User: The target is a TipAS antibiotic-recognition domain-containing protein from the Pseudomonas syringae group.

Target sequence: MLETMSEKEAKDIRGRYLENYIKDFDQTICRMYDNFHDFKQQLFYLNTELSKKHFGFTLGFNQDIQVTDPDEVLTPAEFTYLTEKLNERQQLKEDLRAHAKIVMTLLDHYTEKFGDQHTLNLENYSKVIDYGQIFSRNHIGNFMDTIIYQIERYAPKREEEPKPLVDVHV

Starting minibinder: DFDFDFFENSDFSDLAFAVKEAYERNRDEFERLGISYEDFFDFMLGDYGDDDYFDDRSLFFFLHRLRRFLRNMRRRLQ

Backbone model:
């Protein structure tokens, strides 16, 4: 060990901090999974054909639930209906807001896993994170890795600082 | 109430078998609700590719959804 006792204490505190956020991440997203699939099962009884379509959700700029339709299979009426009905699920909305805060915190502090190249905030969250994809068949077992993939693919990169004019080449 | 054991790496055939067994074991309930096997299959597996392999956590969530479906179905018949 090349660390001092003070450095070891700082590393342990950071590790505990991250461990708590990772735990909260997992607990929150598992509740969201259950709530969303309960929604889909109730929908199955009310409108079987709609319940079988692939759709998802994300956190909109106004902090309400925003429906996602990556395969463009929803009619405007279906989109409106799903938006209204998902937003009636207050616990899902609260968990979604909490989970988004956890994800943004992890992006800022867990650079070993998330890197440091991308920005995620309430203004772009709905364009980056799609819980329908996270909960899909190919991603169910690894929610965090799927979120990292979405950030890497869809989130804007940090802008490079402007270089001094004398050093810039075209 | 449906219990189904999987190995470490299951494939789509294993999930399809579980859906089929769930339907057959509960055929009377499904028929009373007018739920066809095709609708149930599409609801449970419509998002799954037939070449996919699944780890233990993915299988846990799938089985959780299947068991939840069956419980809610029985409650609806009461």
């Amino acid at each position: 060990m090349l660390e001092t006792m003070s450095e070891k204490e700082a590393k342990d505190i950071r590790g505990r901090y991250l461990e708590n956020y990772i735990k909260d991440f997992d607990q929150t997203i598992c509740r969201m999974y259950d709530n969303f699939h309960d929604f889909k099962q109730q929908l199955f009884y009310l409108n079987t054909e709609l319940s079988k379509k692939h759709f998802g959700f994300t956190l909109g700029f106004n902090q309400d639930i925003q429906v996602t339709d990556p395969d463009e299979v929803l009619t405007p009426a279906e989109f409106t209906y799903l938006t209204e009905k998902l937003n009636e699920r207050q616990q899902l909305k609260e968990d979604l807001r909490a989970h988004a805060k956890i994800v943004m915190t992890l992006l800022d502090h867990y650079t070993e896993k998330f890197g440091d190249q991308h920005t995620l905030n309430l203004e772009n969250y709905s364009k980056v994170i799609d819980y329908g994809q996270i909960f899909s068949r190919n991603h169910i077992g690894n929610f965090m890795d799927t979120i990292i993939y979405q950030i890497e693919r869809y989130a804007p990169k940090r802008e490079e600082e402007p270089k001094p004019l004398v050093d810039v080449h075209v | 109430d449906f219990d189904f054991d999987f190995f470490e790496n299951s494939d789509f055939s294993d999930l399809a078998f579980a859906v089929k067994e769930a339907y057959e074991r509960n055929r009377d309930e499904f028929e009373r609700l007018g739920i066809s096997y095709e609708d149930f299959f599409d609801f449970m597996l419509g998002d799954y590719g037939d070449d996919d392999y699944f780890d233990d956590r993915s299988l846990f969530f799938f089985l959780h959804r299947l068991r939840r479906f069956l419980r809610n179905m029985r409650r609806r018949l009461q």

Expert: All structures and effects of sequence changes here are inferred by computation, not measured.

User: If we swap the binder's phenylalanine 6 to leucine, does it hold onto the target any differently?

Expert: Not really; the predicted hold is about the same. Neither side chain at this first-helix position makes lasting contact with the target. The starting design remains the baseline.

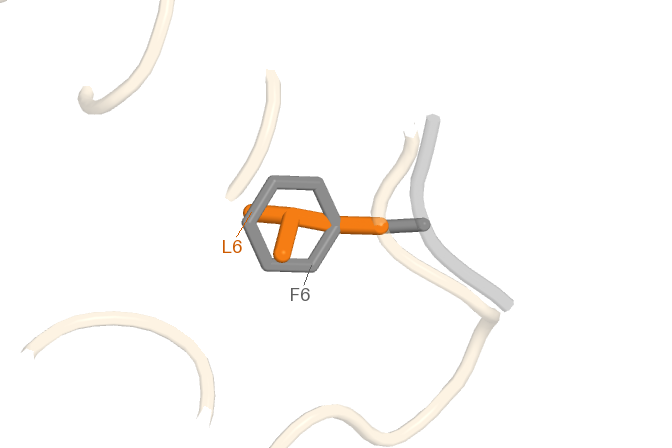
Phenylalanine 6 to leucine, old side chain gray and new orange, with no target residue near enough to be drawn in blue. In every panel, a dashed line is a polar contact in that particular model; some don't hold up in repeat predictions, and the text doesn't count them.

User: What's the binding outcome of phenylalanine 69 to glutamine?

Expert: A large predicted reduction. Phe69, in the binder's fourth helix, rests against the target's Gln41 and Phe44, and its backbone hydrogen-bonds to Gln41. The mutant has no reliable docked position, which suggests a polar amide cannot replace that nonpolar ring.

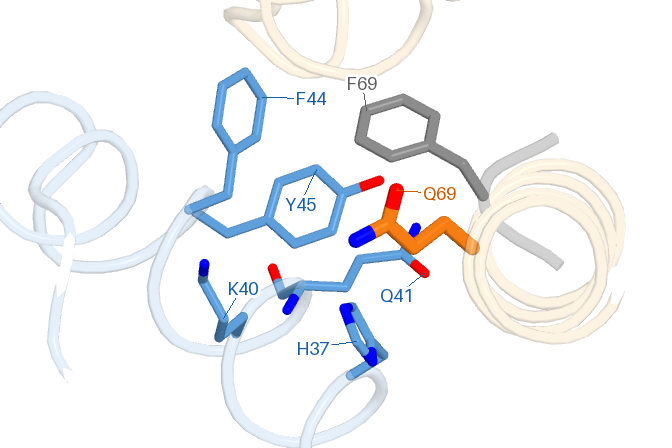
Phenylalanine 69 to glutamine, overlaid on the baseline's pose near target Gln41 and Phe44.

User: Is the serine 58 to tryptophan mutant worse at binding than the baseline?

Expert: Yes, it is predicted to be worse. Ser58, in the fourth helix, hydrogen-bonds to the backbone of the target's loop residue Gly141. Tryptophan leans on target Ile140 instead, and binder Asp42 loses its salt bridge to target Lys52. Binder Arg68 gains contacts, but they apparently don't compensate.

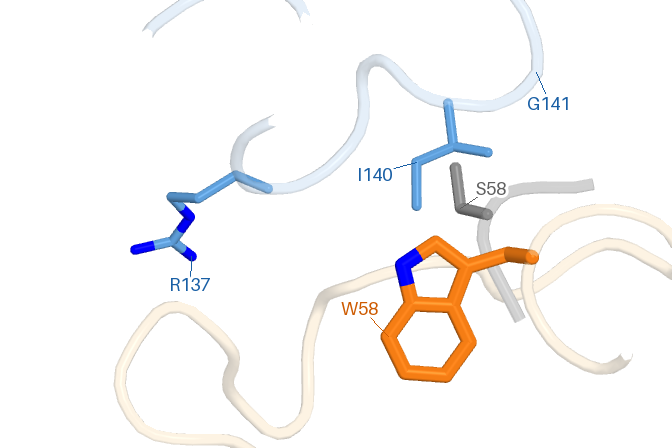
Serine 58 to tryptophan beside target Arg137, Ile140 and Gly141.

User: Predict the consequence of arginine 65 to proline for target engagement.

Expert: Probably far weaker engagement. Arg65 lies along the target's Tyr33 and His37, while the mutant cannot be placed with any certainty. Proline removes that long side chain and probably distorts the fourth helix too.

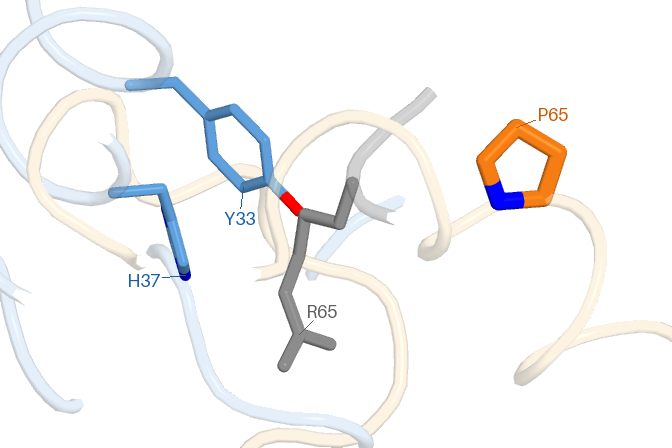
Arginine 65 to proline, overlaid on the baseline's pose near target Tyr33 and His37.

User: Does asparagine 72 to tyrosine render the binder less effective?

Expert: Yes, less effective in the prediction. Asn72, in the fourth helix, touches and hydrogen-bonds to the target's Gln41. Tyrosine touches Gln41 and Tyr45 but loses the bond, and binder Phe61 leaves target Phe143. Despite new polar contacts from binder Arg65 and Arg68, the small amide seems the better fit.

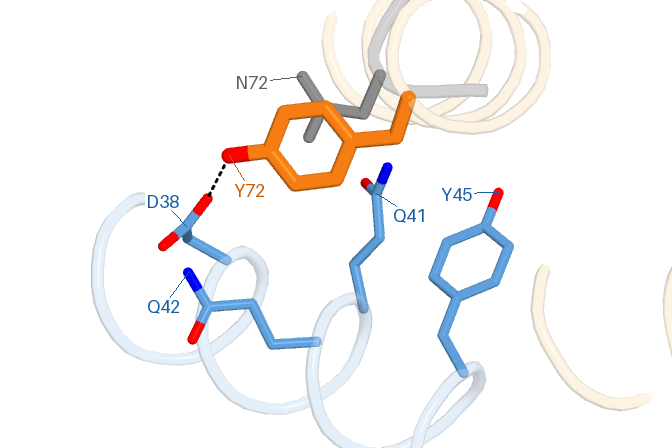
Asparagine 72 to tyrosine near target Asp38, Gln41 and Tyr45.

User: Does glycine 49 to serine disrupt association with the target?

Expert: No, predicted association is essentially unaffected. Neither residue at this binder loop position keeps contact with the target. Binder Asn72 loses its hydrogen bond to target Gln41, so that bond alone may not be decisive.

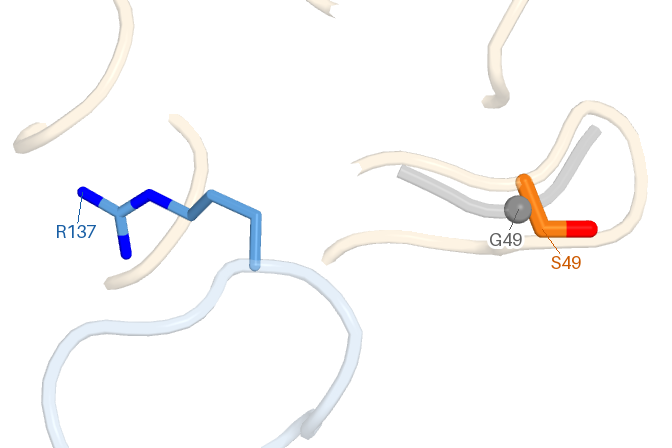
Glycine 49 to serine with target Arg137.

User: If we swap phenylalanine 43 to glycine, does the hold change?

Expert: Yes, the binder is predicted to lose much of its hold. Phe43, in the third helix, nestles among the target's Lys40, Gln41, Phe44 and Ser51. With glycine, no convincing complex emerges, probably because that space is left empty and the helix becomes floppier.

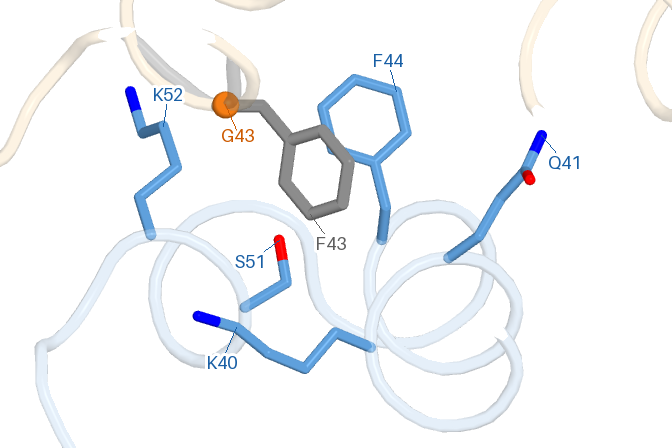
Phenylalanine 43 to glycine, overlaid on the baseline's pose near target Lys40, Gln41, Phe44 and Ser51.

User: What's the binding outcome of arginine 68 to threonine?

Expert: No meaningful predicted shift, so the baseline stays. Arg68, in the fourth helix, forms a salt bridge with the target's Asp38, whereas threonine only grazes Gln41. The bridge looks dispensable.

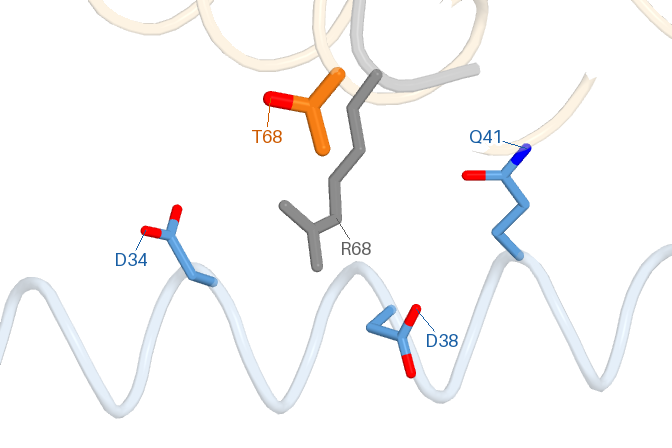
Arginine 68 to threonine near target Asp34, Asp38 and Gln41.

User: Is the isoleucine 35 to methionine mutant a worse binder?

Expert: Yes, it is expected to be worse. Ile35, in a binder loop, sits against the target's Phe44. Methionine reaches Tyr45 as well, but binder Arg68 loses its bridge to target Asp38, and binder Asp42 fits less closely against target Lys52. The longer chain may nudge the binder out of place.

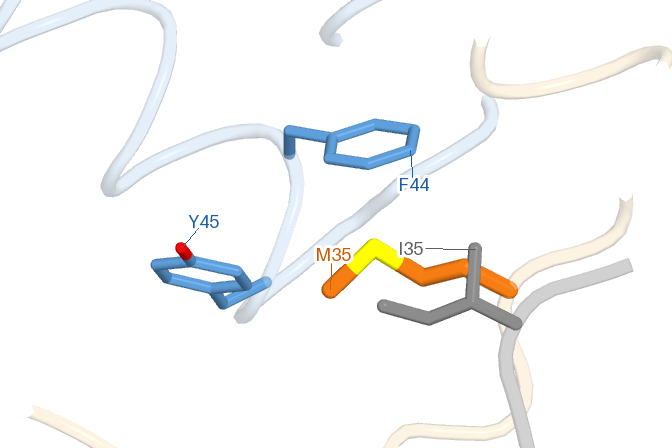
Isoleucine 35 to methionine beside target Phe44 and Tyr45.

User: Predict the consequence of phenylalanine 69 to proline.

Expert: Probably far weaker engagement, with no dependable pose. The ring that meets target Gln41 and Phe44 is gone, and proline may also kink the helix.

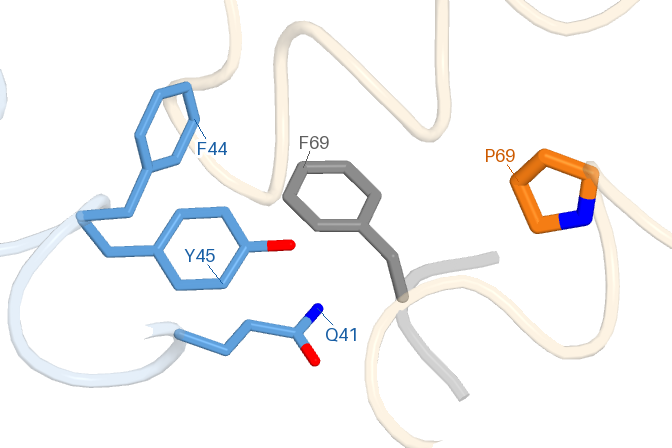
Phenylalanine 69 to proline, overlaid on the baseline's pose near target Gln41, Phe44 and Tyr45.

User: Does aspartate 39 to glycine make the binder less effective?

Expert: Yes, far less effective by prediction. Asp39, in the third helix, touches the target's Phe44 and Thr48 and forms a salt bridge with Lys52, despite the like charge of nearby Glu49. Glycine only brushes Phe44. The lost bridge, lost packing and a looser helix could all contribute.

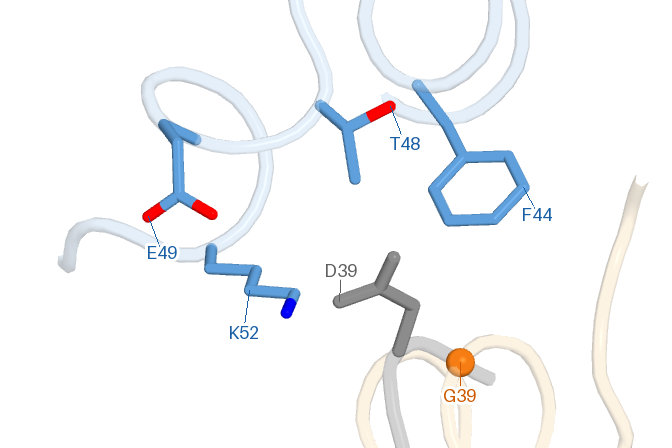
Aspartate 39 to glycine near target Phe44, Thr48, Glu49 and Lys52.

User: Does serine 58 to methionine disrupt association?

Expert: Yes, predicted association weakens. Methionine lies against the target's Arg137 and Ile140 but cannot make serine's hydrogen bond to Gly141. As with tryptophan, added bulk seems a poor trade for a small polar group beside this loop.

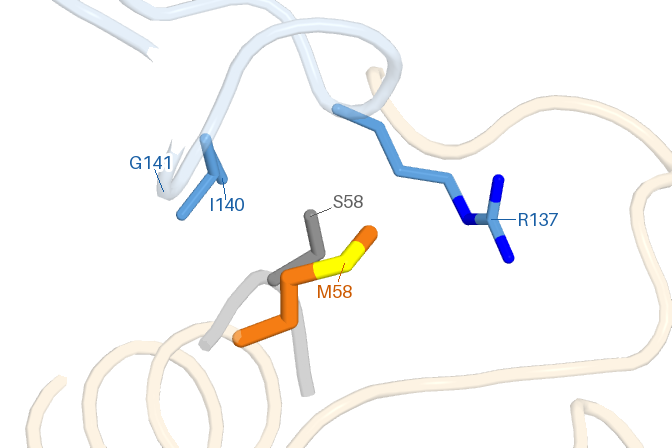
Serine 58 to methionine beside target Arg137, Ile140 and Gly141.

User: If we swap asparagine 72 to histidine, does the binder hold on differently?

Expert: Yes, its predicted hold is weaker. Histidine still touches target Gln41 but makes no hydrogen bond to it, although binder Arg68 gains a bridge to target Asp34. As with tyrosine, a ring seems to suit this spot less well than the amide.

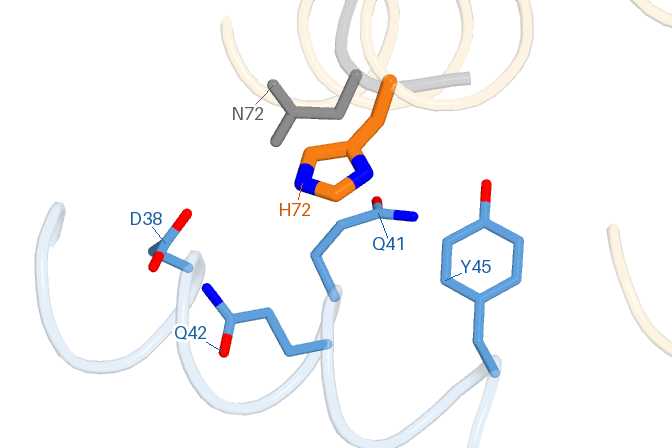
Asparagine 72 to histidine near target Asp38, Gln41 and Tyr45.

User: What's the binding outcome of arginine 68 to isoleucine?

Expert: A predicted reduction. Like threonine, isoleucine gives up the bridge to target Asp38 and only skims Gln41, so that cannot be the whole explanation. Here binder Phe69 also loses its backbone bond to Gln41, and a wholly nonpolar side chain may be unwelcome in such polar surroundings.

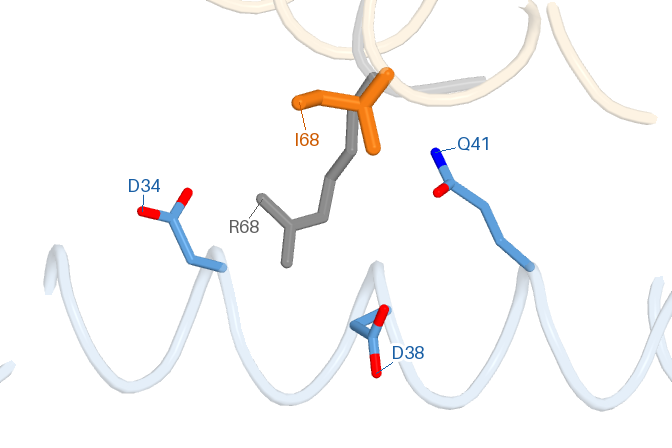
Arginine 68 to isoleucine near target Asp34, Asp38 and Gln41.

User: Is the arginine 76 to serine mutant worse than the baseline?

Expert: No, it is predicted to bind far better, and it becomes the baseline. Arg76, late in the fourth helix, lies against the target's Tyr45. Serine hardly reaches that ring, and binder Leu33 and Ile35 now meet it instead. Binder Arg57 also trades its salt bridge with target Asp26 for a hydrogen bond to the backbone of Gly141. Removing the long, charged chain plausibly lets nonpolar residues settle against Tyr45.

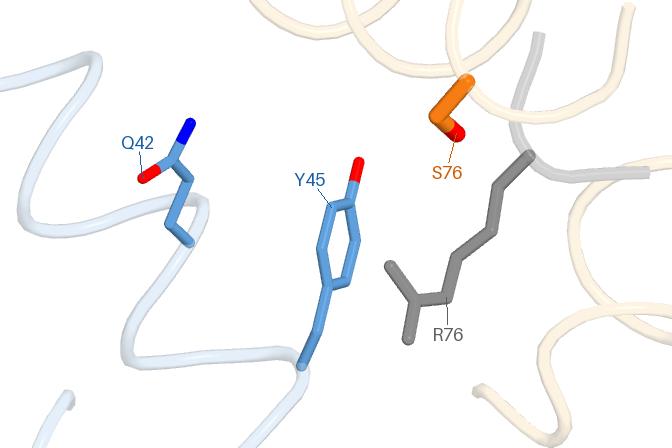
Arginine 76 to serine near target Gln42 and Tyr45.

User: Predict the consequence of glycine 46 to leucine on that baseline.

Expert: Probably stronger engagement, so this swap is carried forward too. Gly46, in a binder loop, has no lasting target contact. Leucine lies against the target's Lys52 and Lys53, whose hydrocarbon stems can suit a nonpolar partner. Binder Asp47 now also hydrogen-bonds to target His54 and touches Ser136, so the loop appears to extend the interface.

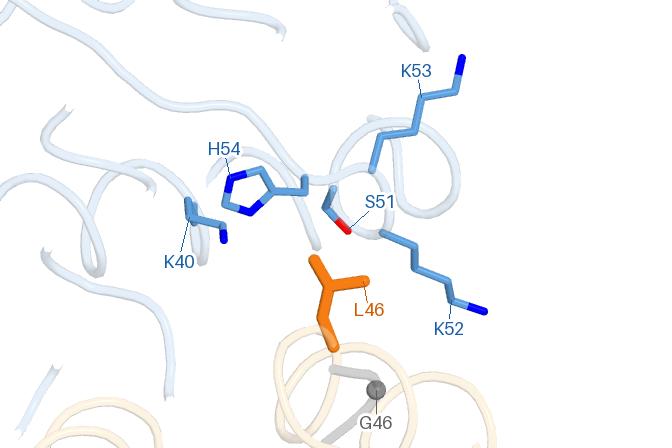
Glycine 46 to leucine near target Lys52, Lys53 and His54.

User: Does phenylalanine 69 to lysine render this baseline less effective?

Expert: Yes, it is expected to bind far less well, and no trustworthy pose is found. A flexible, charged chain is probably a poor substitute for the ring against target Gln41 and Phe44.

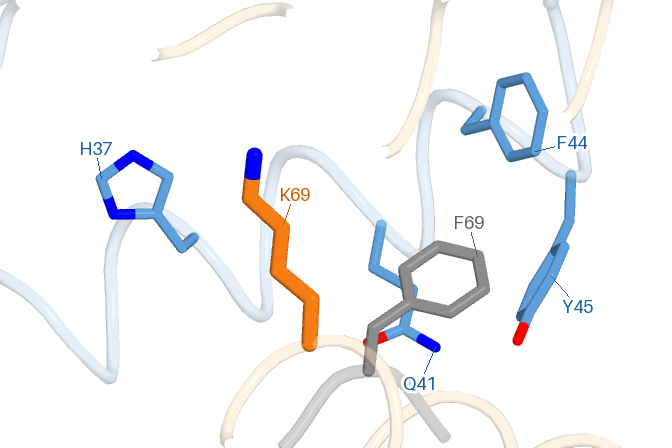
Phenylalanine 69 to lysine, overlaid on the baseline's pose near target His37, Gln41 and Phe44.

User: Does phenylalanine 69 to tyrosine disrupt association?

Expert: Yes, severely in the prediction, leaving the binder's placement uncertain. Tyrosine adds only a hydroxyl, so the site beside target Gln41 and Phe44 may lack room or a bonding partner for it. Being aromatic is apparently not enough.

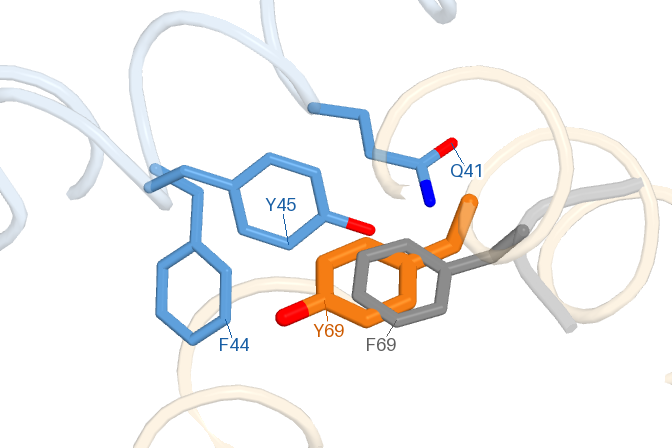
Phenylalanine 69 to tyrosine, overlaid on the baseline's pose near target Gln41, Phe44 and Tyr45.

User: Which design comes out best overall?

Expert: The one combining arginine 76 to serine with glycine 46 to leucine. Its interface is modelled with confidence, and it is predicted to bind far better than the start.

Final sequence: DFDFDFFENSDFSDLAFAVKEAYERNRDEFERLGISYEDFFDFMLLDYGDDDYFDDRSLFFFLHRLRRFLRNMRRSLQ

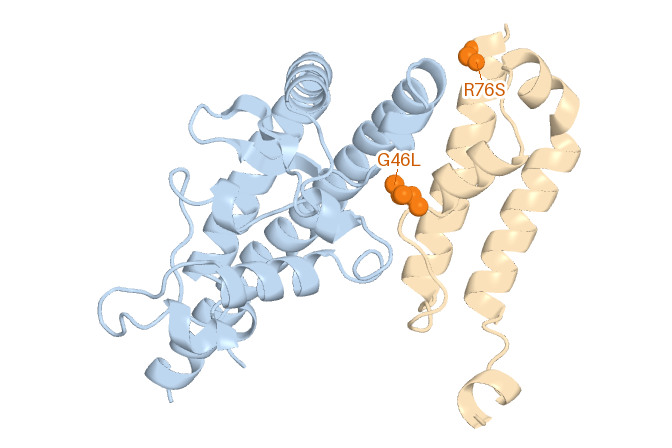
The final complex, target pale blue and binder pale orange, with the changed side chains, Leu46 and Ser76, as orange spheres.

User: What does this target want from a binder?

Expert: The predictions favor nonpolar rings around the target's Phe44, supplied by binder Phe43 and Phe69, with Ile35 alongside. They also favor binder Asp39 paired with target Lys52, and Arg65 along target Tyr33 and His37. Binder Asp42, Phe61 and His64 contact target Lys52, Tyr33 and Asp34 respectively, though their importance is untested.

At the edges, the predictions favor a small residue at binder position 76, leaving target Tyr45 open to nonpolar neighbors, and leucine at 46 against the target's lysines. Small polar side chains fare best at 58 and 72, while 68 accepts arginine or threonine.

They disfavor every replacement tried for Phe69, even tyrosine, along with glycine or proline at the helical contact positions tested, bulk at 58 or 72, methionine at 35 and isoleucine at 68.